The target is a DUF1149 family protein.

Target sequence: MIKNIVSINLRSVNMDDIQAAFNKYSKENGLGSTPTEIQVKLATSVRGNGVSKKNANRLSFFVNLDMSFGTHNEAEPDDILGTIKTMYEIRVLVDDYSEDLNKKGNIEKLVPHEELLNIVEPYFRELIASLIDRTELSLATIPYHFWENQ

Starting nanobody, numbered sequentially along its chain: QVQLVESGGGLVQAGDSLRLSCAASGRTSSNQVDGWFRQALGKEREFVAVISKFLGFTYYTDSVKGRFTISRDNAKNTVYLQMNSLKPEDTAVYYCARNNSDTMILSPRESAYDYWGQGTQVTVSS

All structures and binding effects described here are computed predictions, not laboratory measurements.

Step 1. What happens when the binder takes two CDR2 replacements, L to Y at position 55 and T to H at position 58?

Result: The variant is far less likely to bind, by the model. L55 originally rests against the target's helical E121 and F124, while T58 only grazes the target loop around H145. The variant has no reliable placement, and neither replacement can be blamed alone.

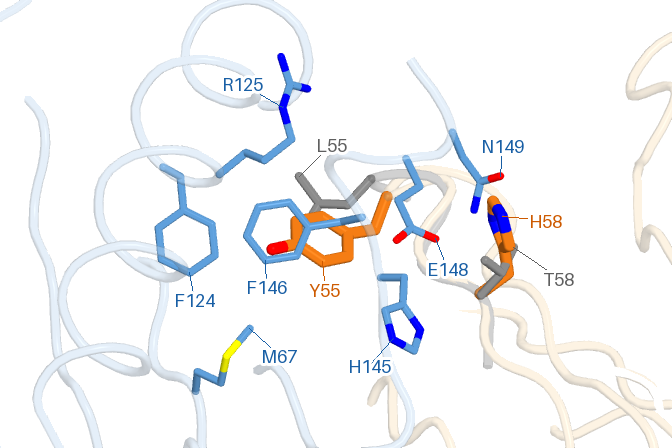
L to Y at 55 and T to H at 58, overlaid on the earlier pose near target F124 and H145, with old side chains gray, new ones orange and target residues blue. Only one of the repeated predictions is pictured each time, with dashes for its possible hydrogen bonds; the text follows the consensus of the predictions, so the two can differ.

Step 2. How does the binder fare with F to H at position 57 and R to Y at position 109?

Result: Predicted affinity decreases sharply. Beforehand, F57 in CDR2 contacts target M67, Y144 and F146, and R109 in CDR3 forms salt bridges with target E37 and E74. No convincing complex emerges, perhaps because both a hydrophobic ring and a positive charge are lost.

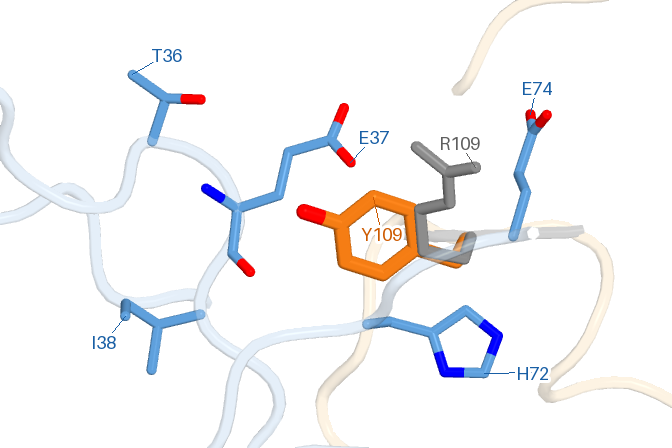
R to Y at 109, overlaid on the earlier pose near target E37, H72 and E74.

Step 3. What about L to Y at position 55 with M to R at position 104?

Result: This pair is far inferior by the score. M104 in CDR3 normally lies against target strand residue L42, their backbones hydrogen-bonded. The model cannot place the variant with confidence. Tyrosine 55 recurs from step 1, making it a suspect.

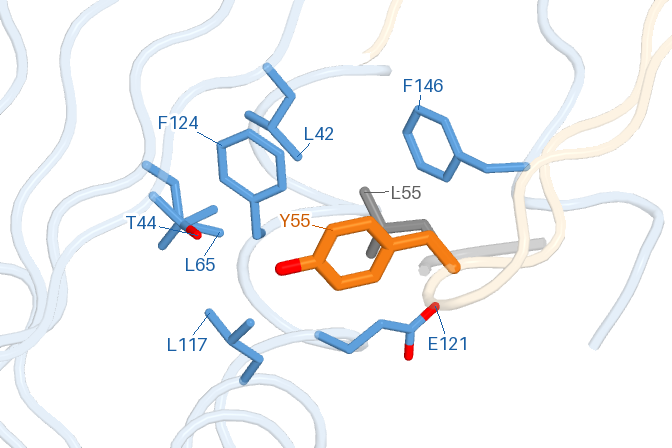
L to Y at 55, overlaid on the earlier pose near target L42, E121 and F124.

Step 4. What does L to R at position 55 do alone?

Result: Binding becomes much less likely, by the model. No dependable pose remains. Although target E121 offers an opposite charge, the site seems to prefer a compact nonpolar side chain against target F124.

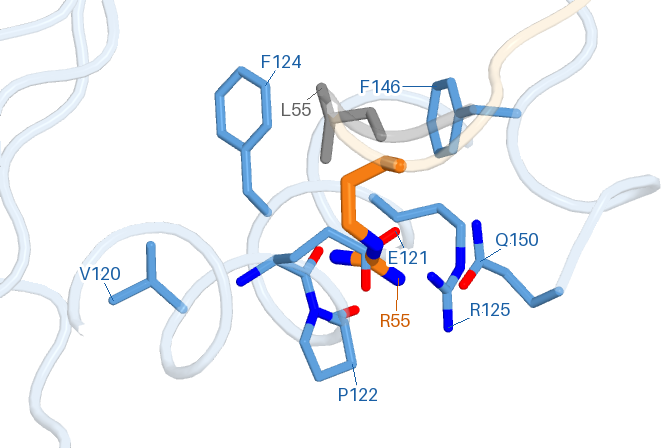
L to R at 55, overlaid on the earlier pose near target E121, F124 and R125.

Step 5. What follows from L to V at position 106, in CDR3?

Result: Predicted affinity increases, and this becomes the working design. Valine keeps the backbone hydrogen bond with target V40 but gives up leucine's contact with target P143, while binder F57 gains contact with V40. Valine's preference for extended backbones may suit pairing with this target strand.

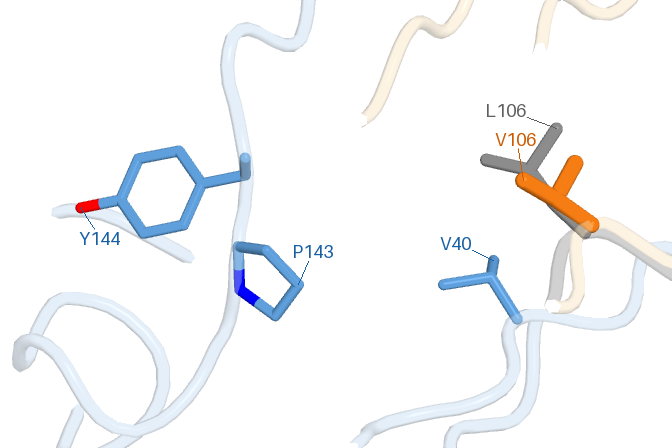
L to V at 106, with target V40, P143 and Y144.

Step 6. What is the effect of L to D at position 55 plus S to G at position 107?

Result: By the score, the variant is far inferior to the working design. It lacks a credible pose. Aspartate may be repelled by target E121, and glycine removes the CDR3 hydroxyl available to hydrogen-bond with target Q39. Either could contribute.

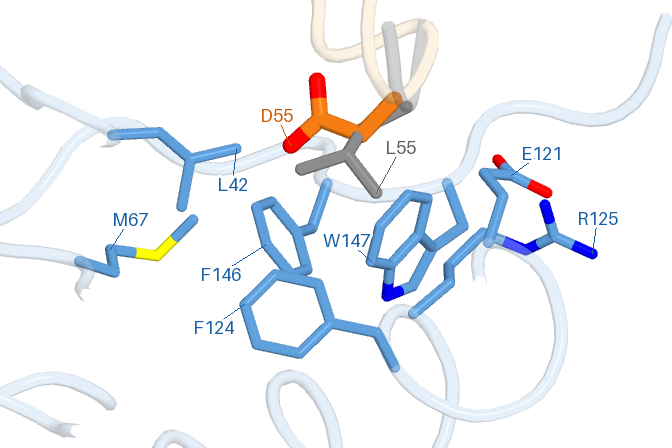
L to D at 55, overlaid on the earlier pose near target E121, F124 and W147.

Step 7. How do S to G at position 30 and F to G at position 54 perform together?

Result: There is a large decrease in predicted affinity. In the working design, S30 in CDR1 makes a backbone hydrogen bond to target E114, and F54 in CDR2 nestles among target L42, L65, L117 and E121. The variant's placement is uncertain. Stripping the ring from that mostly hydrophobic patch is a plausible cause, though it is not tested separately.

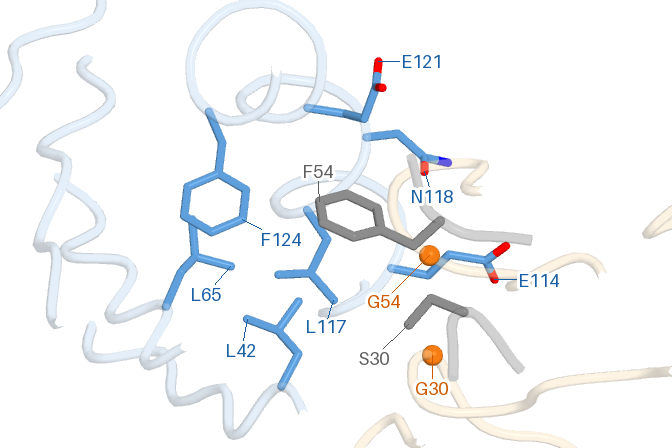
F to G at 54 and S to G at 30, with target L42, L65, E114 and L117.

Step 8. What about S to A at position 30 by itself?

Result: Predicted affinity is essentially unchanged, and the working design stays. Alanine still touches target E114 but loses the hydrogen bond, suggesting that this bond matters little.

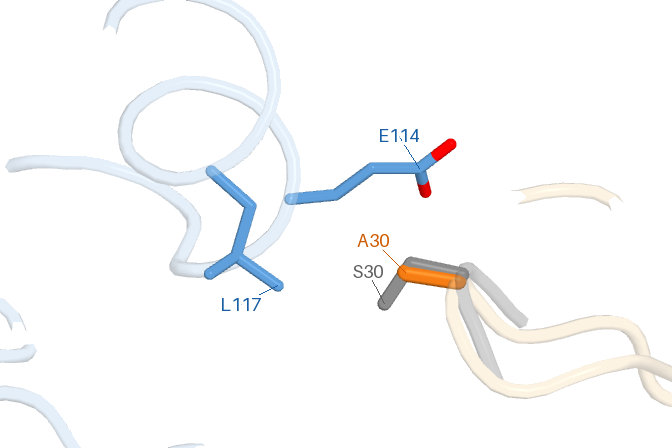
S to A at 30, with target E114 and L117.

Step 9. What if S to A at position 30 comes with F to L at position 57?

Result: The pair is superior by the score, and both replacements enter the working design. A30 behaves as before, and L57 touches target V40 and F146 just as phenylalanine does. Since alanine alone is neutral, leucine probably supplies the gain, although the contacts do not show why.

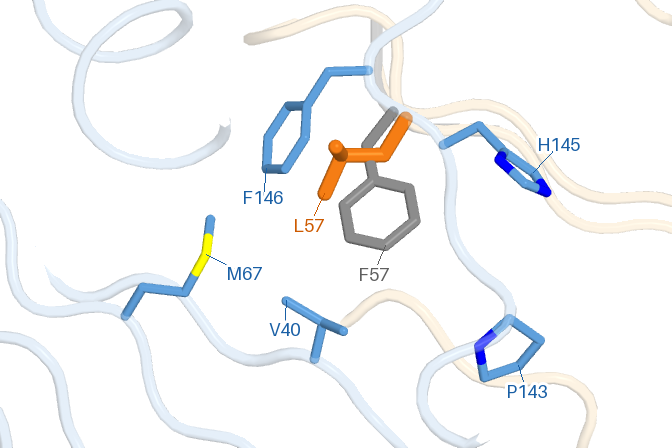
F to L at 57, with target V40, M67 and F146.

Step 10. How does N to L at position 31, in CDR1, affect the binder?

Result: It is more likely to bind, by the model, and L31 is carried forward. Asparagine has no lasting target contact, whereas leucine reaches target T44 on a strand and L117 on a helix, probably extending the hydrophobic contact around binder F54. Binder L55 also gains a backbone hydrogen bond to target E121.

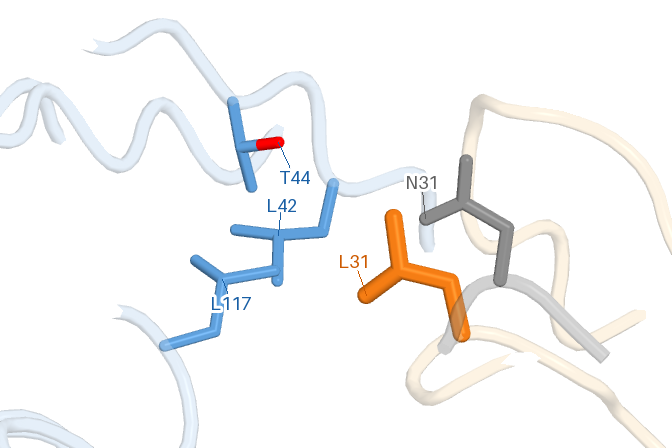
N to L at 31, with target L42, T44 and L117.

Step 11. What comes of T to M at position 103, in CDR3?

Result: The two designs are about level by the score, so threonine stays. It only skims target K41 and L42, while methionine settles against K41. That added contact brings no evident benefit.

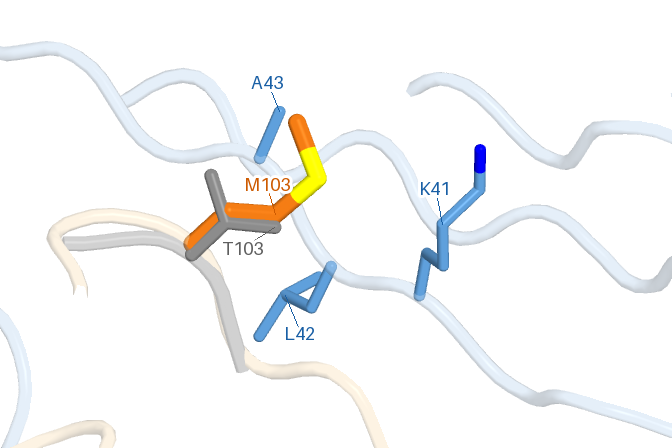
T to M at 103, with target K41, L42 and A43.

Step 12. What does V to Q at position 106 do?

Result: Predicted affinity decreases. Glutamine retains the backbone pairing with target V40 but loses valine's packing and backbone hydrogen bond with target Y144. A longer, polar side chain seems a poorer fit between this strand and loop.

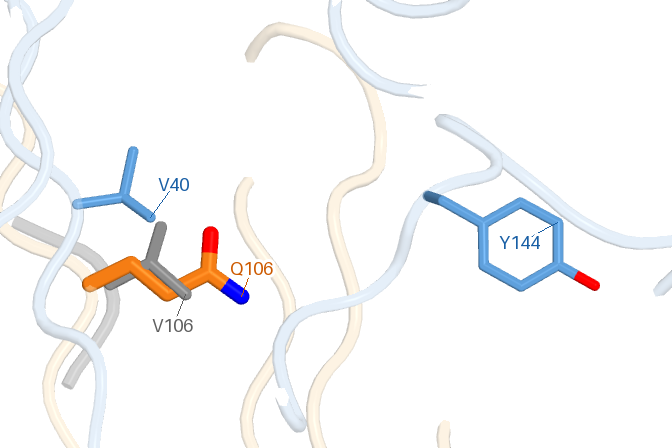
V to Q at 106, with target V40 and Y144.

Step 13. How does the binder respond to L to F at position 55 and T to P at position 103?

Result: The model rates it far less likely to bind. No trustworthy pose is found. Phenylalanine may be too bulky for leucine's place against target E121, F124 and R125, or proline may distort the neighboring CDR3 strand pairing.

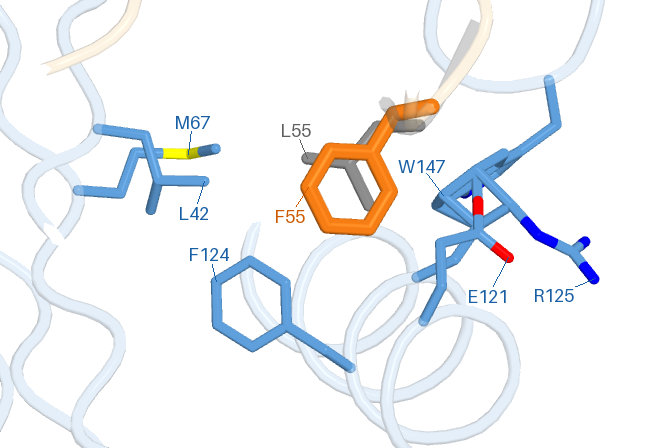
L to F at 55, overlaid on the earlier pose near target E121, F124 and R125.

Step 14. What happens with L to N at position 55 alone?

Result: Predicted affinity decreases steeply. The model no longer settles on a binding mode. Asparagine is close to leucine in size but polar, which suggests that this part of the target helix needs a hydrophobic partner.

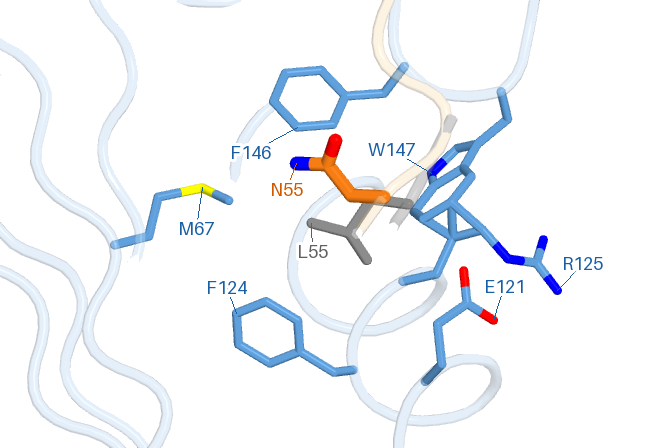
L to N at 55, overlaid on the earlier pose near target E121, F124 and F146.

Step 15. What about T to K at position 28 with L to H at position 55?

Result: The combination is greatly inferior by the score. Its pose is unresolved. T28 in CDR1 has no persistent target contact to lose, so suspicion falls on histidine's polar ring taking leucine's place against the target helix, though lysine is not cleared.

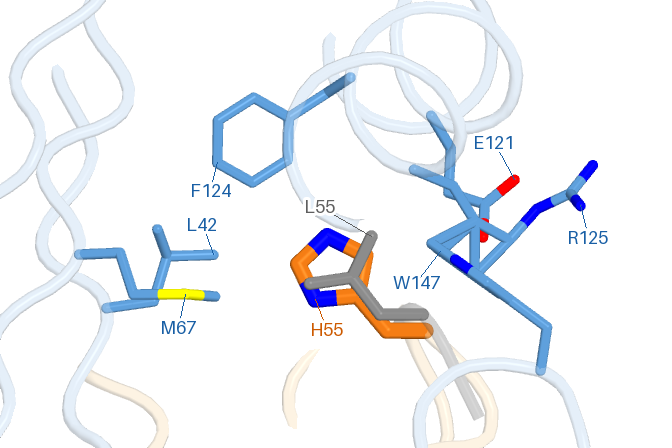
L to H at 55, overlaid on the earlier pose near target E121, F124 and W147.

Step 16. What is the effect of L to N at position 57?

Result: This variant is less likely to bind, by the model. Asparagine still meets target F146, but an amide is probably a poorer partner for that ring. Binder L55 also loses its backbone hydrogen bond to target E121.

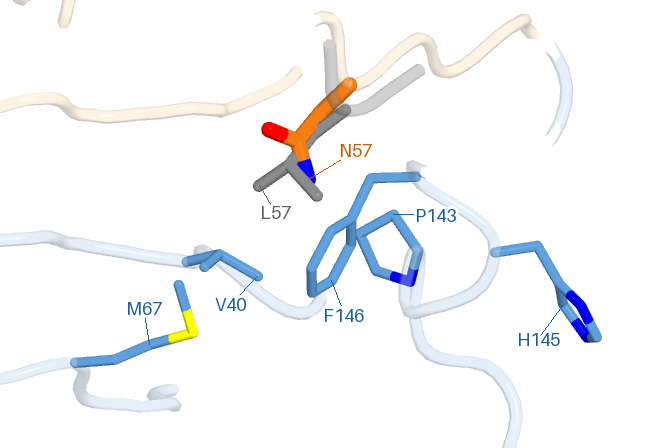
L to N at 57, with target V40, M67 and F146.

Step 17. How do M to I at position 104 and R to K at position 109 fare?

Result: Predicted affinity decreases greatly. Isoleucine preserves the packing and backbone bond with target L42. Lysine, despite its charge, loses arginine's salt bridge to target E37 and contact with H72, merely brushing target N73. Binder L31 and P108 also lose touch with target L117 and E37, respectively. The contacts point toward position 109, but the replacements are not separated.

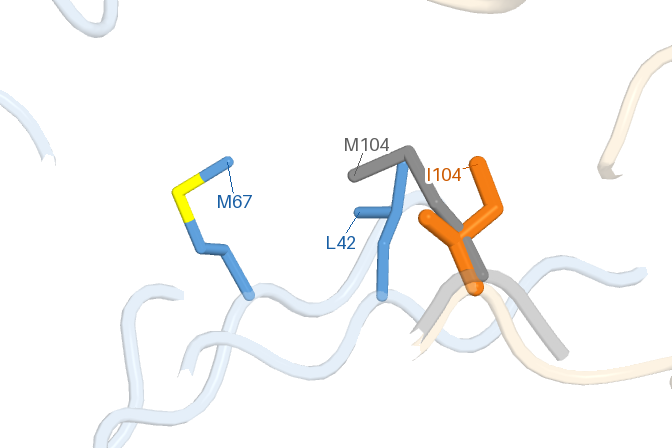
M to I at 104, with target L42 and M67.

The best design overall is the working design from step 10, far superior to the start by the score and with a confidently predicted interface. It carries S to A at position 30, N to L at position 31, F to L at position 57 and L to V at position 106.

Final sequence: QVQLVESGGGLVQAGDSLRLSCAASGRTSALQVDGWFRQALGKEREFVAVISKFLGLTYYTDSVKGRFTISRDNAKNTVYLQMNSLKPEDTAVYYCARNNSDTMIVSPRESAYDYWGQGTQVTVSS

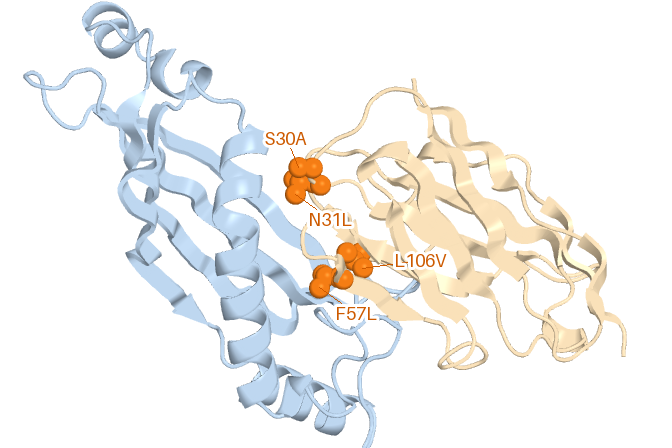
The final complex, with the target pale blue, the binder pale orange and side chains that differ from the start as orange spheres.

Against this target, the predictions favor a hydrophobic CDR1 and CDR2 surface: binder L31 and F54 around target L117, binder L55 against target E121, F124 and R125, and binder L57 on target F146. In CDR3, they favor backbone pairing of M104 and V106 with target L42 and V40, with small, branched valine preferred to leucine or glutamine at 106. Polar contacts complete the interface, from binder S107 to target Q39 and from binder R109 to target E37.

The predictions argue most strongly against replacing binder L55: arginine and asparagine each cause a large setback alone, and every pair that alters it does too. Polar amides at 57 and 106 are also disfavored. Keeping binder F54, M104, S107 and R109 looks prudent, although the evidence for them comes only from paired replacements.